# A minibinder against an actinomycete thioredoxin

The binder covers a surface near the C-terminus of a thioredoxin from Actinomycetes: a largely hydrophobic strand, the two helices that follow it, and their connecting loops. The binder has 91 residues and meets this surface mainly with three strands of its own.

Target sequence: MSTIDVTEDTFEATVSEGTVFVDAWASWCGPCRQFAPVYEKVSEAHPDVTFAKLDTEANQGLAAALEIQAIPTLMAFRDGILVFRNAGALPEAAFADLVDQVKALDMDEVRRQIEQQQAGE

Starting binder: MNISARAYREDDDIYLEVRVYDDERTFEIDEDRKVHLFYFKYEYEGRTYLLLLNVIYVYDDDDDDDYLDVNAINLDKNGPQYVFSERVKVQ

The predicted pose of the binder on its target:
């Protein structure tokens, strides 16, 4: 699967289900251009994961709302829950490993912990 | 939020020590692995909360030192939505 573009209108729906990565980038950003082929290559190995790209110049309102202060910024979501956020690119092997780690997160346990706290009210 | 982190090397291994309020945990970092994700449970005002720590190993060419970039994401929707970000020097 290749990457998809997300915008202010599609972002929430895109990250709400499944495993989703977001690469926040801009065309003037050298490190973003260097990371883009890494992001694309890893996306091809994980057809069950959504790899979204957020053009921060074209979506300045969303970038501000997400408090993106540096690019590239890499984010990951599991079922709409933010589970990874870091400013900066990753080497290919590290990004591939991160994808595996995010997929391996036990979201049933996360939900049980959240539900347990609510019930203890 | 009362959160702090420090990192040190002992016997060629890297350790990250994280404290949230009165809860403290130590994690071993494999420097051959760029990214680590750790669960961290903490208590605040009688309730238990869950953080996910994003730990990124960084070597800084400029000062020839090792660092850990530590980010914390609060996974409990009823607790504070806290994003902690600090670069910690490995001592």
């Amino acid at each position: 699967m290749s990457t998809i573009d997300v915008t202010e209108d599609t972002f929430e729906a895109t990250v709400s289900e499944g495993t989703v990565f977001v690469d926040a980038w801009a065309s003037w950003c050298g490190p973003c251009r260097q990371f883009a082929p890494v992001y694309e290559k890893v996306s091809e190995a994980h057809p069950d994961v959504t790899f979204a790209k957020l053009d921060t110049e074209a979506n300045q309102g969303l970038a501000a709302a997400l408090e993106i202060q540096a690019i590239p910024t890499l984010m990951a979501f599991r079922d709409g829950i933010l589970v990874f956020r870091n400013a900066g690119a990753l080497p290919e092997a590290a990004f591939a490993d991160l994808v595996d780690q995010v997929k391996a997160l036990d979201m049933d346990e996360v939900r049980r912990q959240i539900e347990q706290q609510q019930a203890g009210e | 939020m009362n959160i702090s982190a420090r990192a040190y090397r002992e016997d060629d291994d890297i350790y990250l020590e994280v404290r949230v309020y009165d809860d403290e945990r130590t994690f071993e970092i494999d420097e051959d692995r760029k990214v680590h994700l750790f669960y961290f449970k903490y208590e605040y005002e009688g309730r238990t909360y869950l953080l996910l720590l994003n730990v990124i190993y960084v070597y800084d060419d400029d000062d020839d030192d090792d660092y850990l970039d530590v980010n914390a994401i609060n996974l409990d929707k009823n607790g504070p939505q806290y994003v902690f970000s600090e670069r910690v020097k490995v001592q």

Every structure and binding effect here is computed by a predictive model, not measured. Each mutant is built on, and compared with, the reference, meaning the best design so far.

## I56K, D76L and N78M

Binder Ile56 lies in a strand against target Phe84 and Asn86. In a binder loop, Asp76 grazes target Ile114 and Gln117, and Asn78 grazes target Gln118. The binder with all three mutations is predicted to bind less avidly than the reference.

Lys56 contacts target Leu90 instead, while Leu76 and Met78 settle against the target's C-terminal end. Leaving Phe84 may cost more than the loop gains, but the effects cannot be separated. The starting design remains the reference.

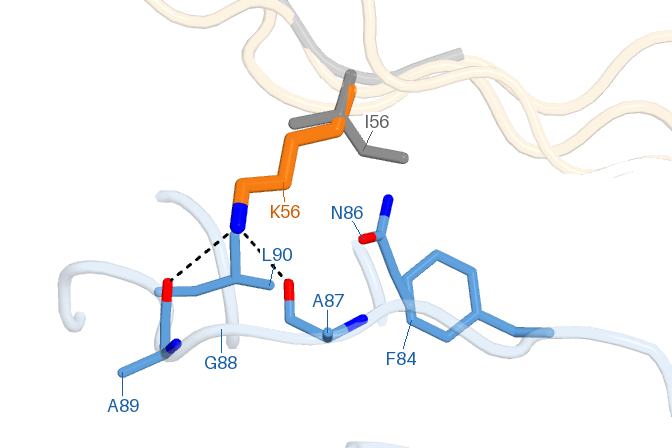
I56K, with the old side chain gray, the new one orange, and target residues including Phe84, Asn86 and Leu90 blue. The close-ups each come from a single predicted structure, whose polar contacts are dashed; a bond that most other predictions lack is treated as absent in the text.

## R47K, L50Y and N54Y

Along one binder strand, Arg47 brushes target Gln117, Leu50 rests on target Val110 and Gln113, and Asn54 touches target Phe84 while hydrogen-bonding to the backbone of target Val83 and Arg85. As a variant of the reference, this mutant is a far weaker binder in the prediction.

It cannot be placed reliably on the target. Bulky tyrosines may crowd the interface, and Tyr54 is unlikely to reproduce the short amide's hydrogen bonds.

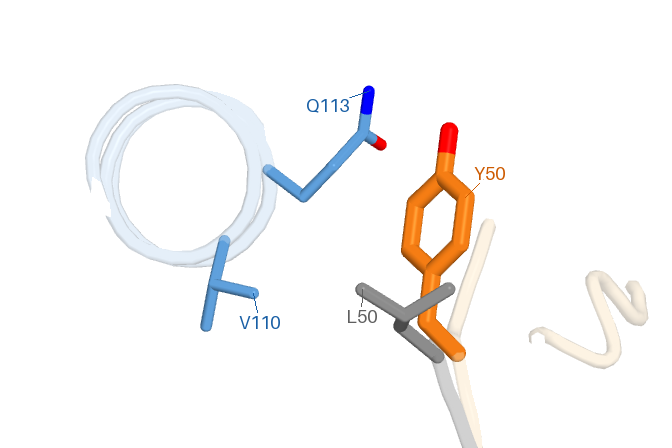
L50Y beside target Val110 and Gln113, with the mutant laid onto the earlier design's pose.

## V35E, L37W and I56N

Binder strand residues Val35 and Leu37 touch target Leu90 and Leu105 respectively, and both bond through their backbones to target Gln101. Binder Ile56 covers target Phe84 and Asn86. On evaluation, this mutant is predicted to bind far more weakly than the reference.

No dependable complex emerges. Adding charge, bulk and polarity to a mostly hydrophobic patch is a plausible cause, though no single mutation can be blamed.

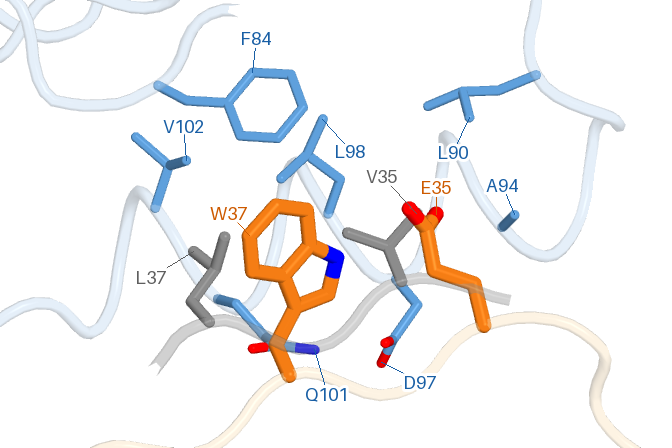
L37W and V35E with target residues including Phe84, Leu90, Leu98 and Gln101.

## R33Y

Arg33, in a binder loop, forms a salt bridge with target Asp97 and leans on target Gln101. The binder with R33Y is expected to bind much less avidly than the reference.

Tyr33 hardly reaches Asp97. Because the mutation stands alone, the loss belongs to this position, and it probably reflects the removal of a long, positive side chain opposite an acidic one.

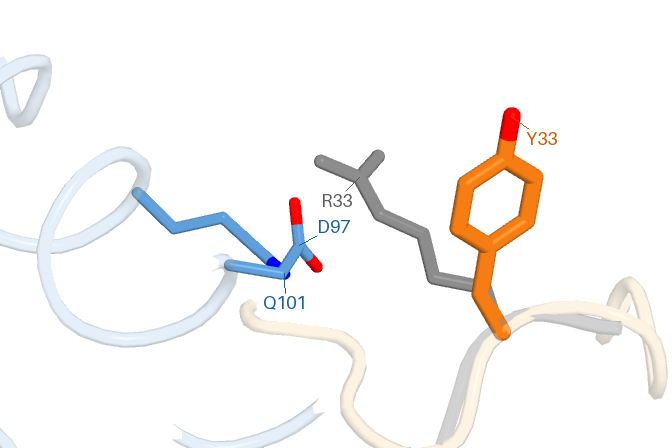
R33Y beside target Asp97 and Gln101.

## R33L, L37P and R47Q

Binder Arg33 pairs with target Asp97, Leu37 contacts target Gln101 and Leu105, and Arg47 skims target Gln117. This variant of the reference is modelled as a far weaker binder.

The binder shifts on the target. Leu33 only brushes Gln101, Pro37 lies against target Val83 and Leu105, and Gln47 has no lasting contact. Binder Lys34 takes over the Asp97 salt bridge but leaves target Leu90 and Ala94. Losing Arg33 probably contributes, and proline, lacking a backbone NH, may disturb the strand.

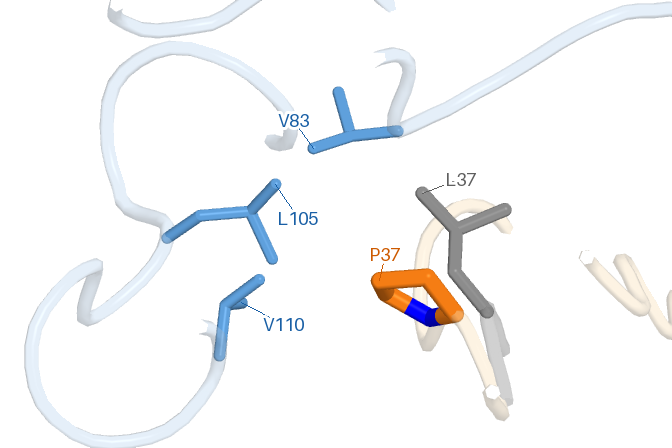
L37P near target Val83, Leu105 and Val110, with the old binder laid onto the new pose.

## R33H, T48L and Y49Q

Binder Arg33 bridges to target Asp97. On a binder strand, Thr48 bonds through its backbone to target Gln117, which Tyr49 lightly touches. Once evaluated, this mutant is computed to bind far more weakly than the reference.

His33 hydrogen-bonds to Asp97, while Leu48 and Gln49 only graze Gln117. Taken with R33Y, this suggests that a shorter, mostly neutral side chain cannot replace arginine, although the other mutations may contribute.

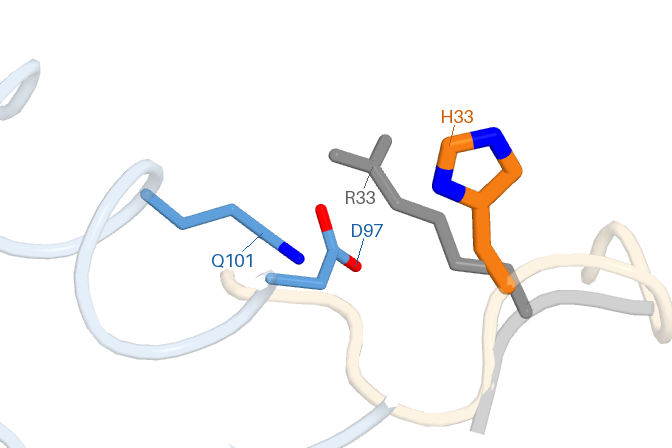
R33H beside target Asp97 and Gln101.

## T48E

Binder Thr48, whose backbone bonds to target Gln117, now changes alone. The binder with T48E is predicted to bind about as avidly as the reference.

Glu48 keeps only a faint contact with Gln117, and elsewhere binder Leu37 and Lys77 reach target Phe84 and Gln118 respectively. The lost hydrogen bond seems either dispensable or compensated. The mutation is not kept.

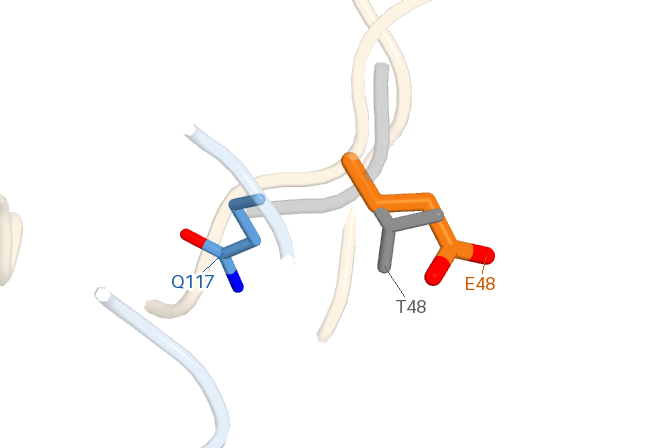
T48E beside target Gln117.

## D69N

Asp69 sits on a binder strand, just within reach of target Asn86. As a variant of the reference, D69N is predicted to be a roughly equally effective binder.

Asn69 makes no persistent target contact, so the charge at this peripheral site probably matters little. Extra packing by binder Leu37 and Tyr39 brings no clear benefit, and Asp69 stays.

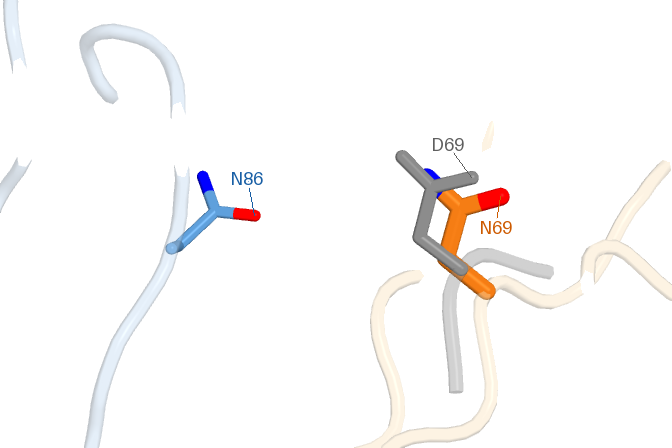
D69N beside target Asn86.

## Y39Q

Binder strand residue Tyr39 hydrogen-bonds to the backbone of target Asp106 and rests against target Val110. In the computed evaluation, this mutant binds about as strongly as the reference.

Gln39 merely skims target Leu105 and Glu109. Binder Leu37 gains packing against target Phe84, Leu98 and Val102, which may offset losses here and at binder Leu52 and Asn71. The starting design is still the reference.

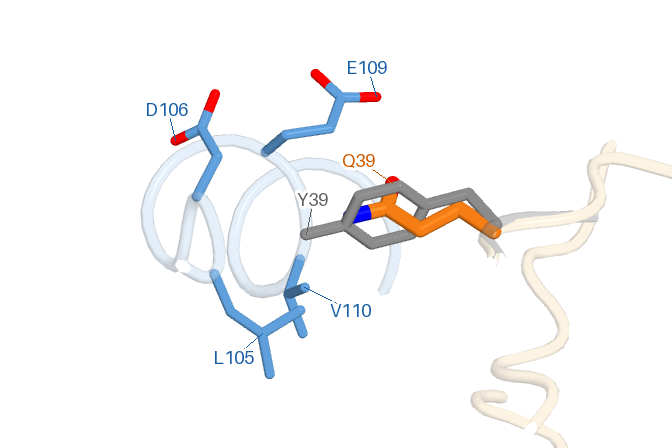
Y39Q with target Leu105, Asp106, Glu109 and Val110.

## L75H, D76S and Y82V

Leu75, at the end of a binder strand, touches target Val110, and neighbouring Asp76 grazes target Ile114 and Gln117. Binder Tyr82, on the next strand, has no regular target partner. The binder with these mutations is expected to bind more avidly than the reference.

His75 lies against target Ile81 and Ile114, hydrogen-bonds to the backbone of target Leu82, and bonds through its own backbone to Gln117. The Ser76 backbone bonds to target Gln118, and binder Val82 brushes target Arg85. Engaging the target's strand and last helix together may explain the gain, though no mutation is isolated. All three carry forward into the new reference.

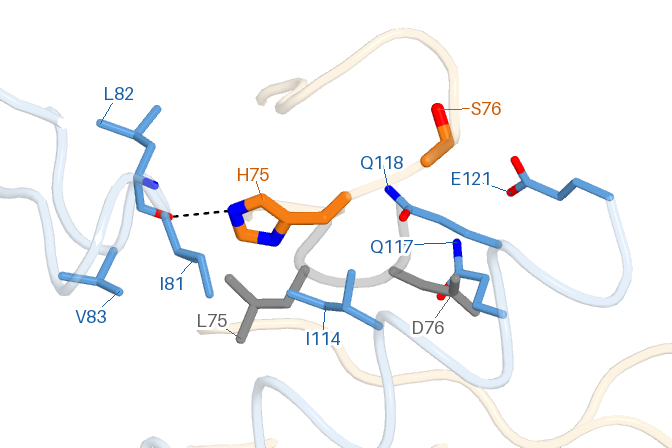
L75H and D76S with target residues including Ile81, Leu82, Ile114, Gln117 and Gln118.

## V35F

Binder Val35 touches target Leu90, and its backbone bonds to target Gln101. As a variant of the new reference, V35F is a weaker binder in the model.

Phe35 keeps both contacts and adds target Phe84, Ala94 and Leu98. However, binder Lys34 loses target Pro91, Leu37 loses target Leu98, and Asn71 loses its hydrogen bond to target Asn86. The ring seems to gain contacts at the expense of the surrounding fit, and Val35 stays.

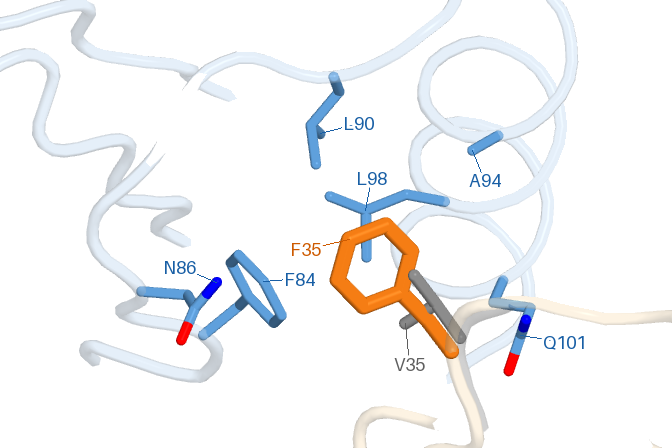
V35F with target residues including Phe84, Leu90, Ala94 and Leu98.

## K34M

Binder loop residue Lys34 lies across target Leu90, Pro91 and Ala94. On evaluation, K34M is predicted to bind about as strongly as the reference.

Met34 covers the same residues, suggesting that this site uses lysine's hydrocarbon stem more than its charge. The reference is unchanged.

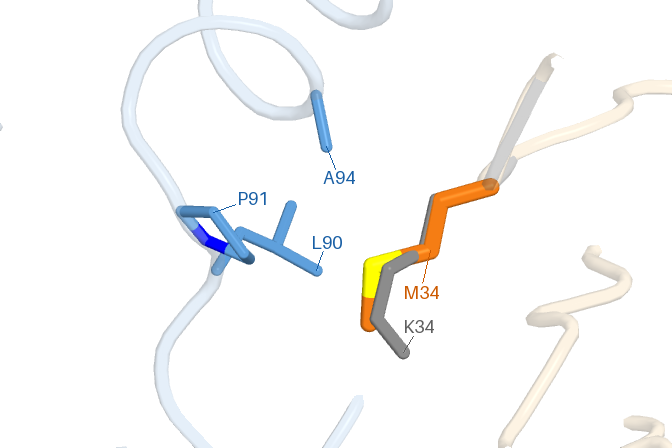
K34M beside target Leu90, Pro91 and Ala94.

## L37W, L52Y and I56D

Binder Leu37 now nestles among target Phe84, Leu98, Gln101, Val102 and Leu105. On the next binder strand, Leu52 touches target Val83, and Ile56 touches target Phe84 and Asn86. The binder with these mutations is predicted to bind far less avidly than the reference.

Its position is too uncertain to assign contacts. Larger rings may overfill the interface, and aspartate would put a charge beside Phe84.

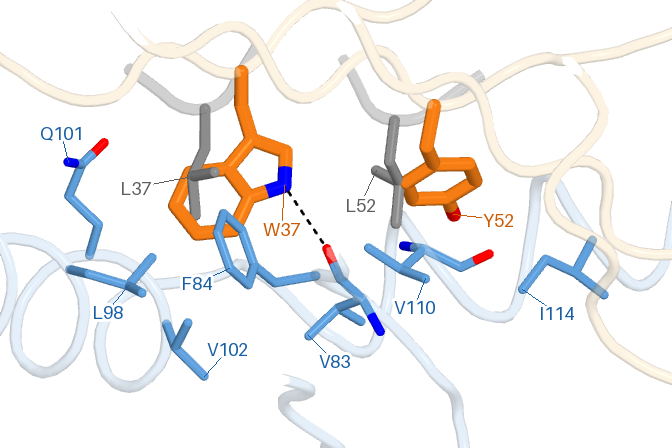
L37W and L52Y with target residues including Val83, Phe84, Leu98 and Val102.

## I56L

Binder Ile56, against target Phe84 and Asn86, is exchanged for its isomer. This variant is modelled as about as effective a binder as the reference.

Leu56 keeps both partners, so hydrophobic character and size appear to matter more than branching. That fits the losses with lysine, asparagine and aspartate here, although each comes with other mutations. Ile56 is retained.

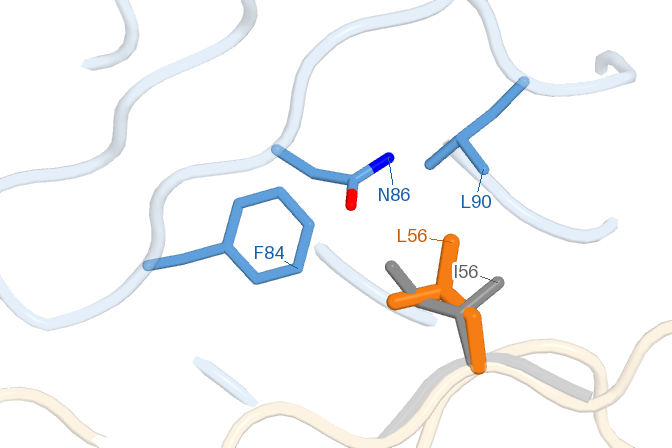
I56L with target Phe84, Asn86 and Leu90.

## H75N

Binder His75 contacts target Ile81 and Ile114 and bonds to the target's Leu82 backbone and Gln117. When evaluated, H75N is computed to bind about as strongly as the reference.

Asn75 preserves all of this except the Gln117 bond. Its amide can apparently stand in for the histidine ring as a partner for the target backbone. His75 remains in the reference.

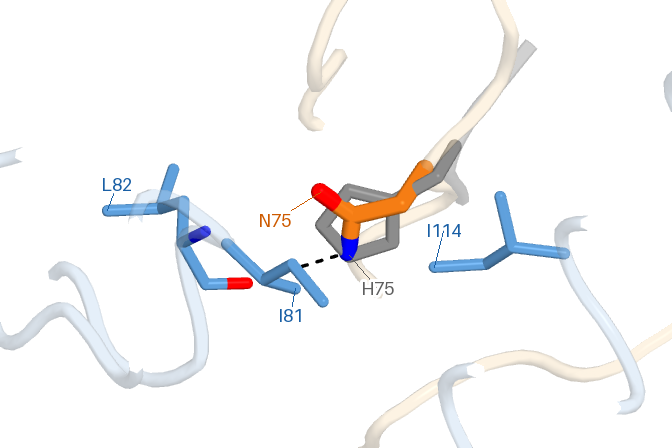
H75N with target Ile81, Leu82 and Ile114.

## Y42F

Tyr42 lies on a binder strand without any lasting target contact, and the mutation removes its hydroxyl. The binder with Y42F is predicted to bind more avidly than the reference.

Phe42 has no consistent target partner either, so its contacts do not explain the gain. The mutation is carried forward.

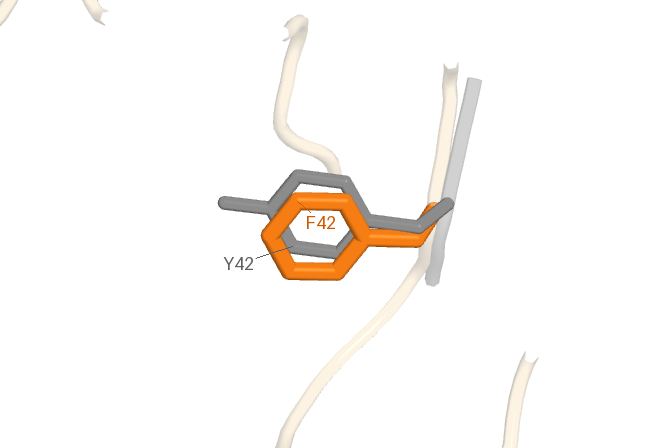
Y42F, with no target residue close enough to be drawn.

## The design with Y42F, L75H, D76S and Y82V

The best design overall carries these four mutations. Its interface is modelled with confidence, and it is predicted to bind far more strongly than the starting binder.

Final binder: MNISARAYREDDDIYLEVRVYDDERTFEIDEDRKVHLFYFKFEYEGRTYLLLLNVIYVYDDDDDDDYLDVNAINHSKNGPQVVFSERVKVQ

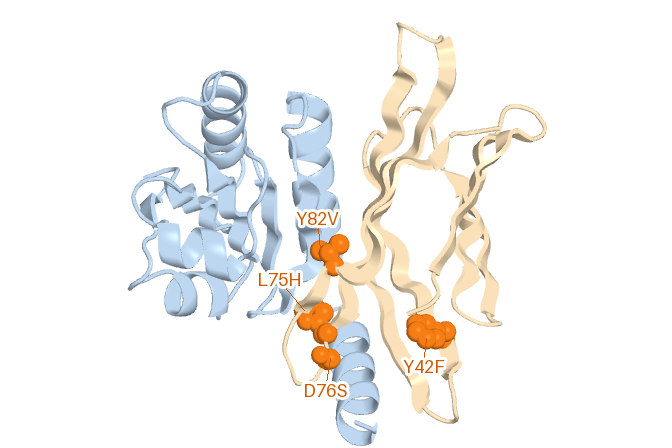
The whole final complex, with the target pale blue, the binder pale orange, and side chains that differ from the start as orange spheres.

## What this target wants from a binder

The predictions favor moderately sized aliphatic side chains at binder positions 35, 37, 50, 52 and 56, covering target Val83, Phe84, Leu90, Leu98, Leu105 and Val110. Alongside them, binder Asn54 and Asn71 offer short amides to the backbone of the target's strand.

At one edge, the predictions favor binder Arg33 opposite target Asp97. At the other, they favor histidine or asparagine at binder position 75, bonding to the target's Leu82 backbone, in combination with binder Ser76 and Val82. Away from the interface, they prefer phenylalanine to tyrosine at binder position 42. Binder positions 34, 39, 48 and 69 each tolerate the substitution tested alone.

The clearest things to avoid, by these predictions, are replacing binder Arg33 and enlarging Val35 to phenylalanine. Large rings, proline, or polar and charged residues in the binder's aliphatic patch also look unfavorable, as does tyrosine at position 54, though that evidence comes only from combined mutations.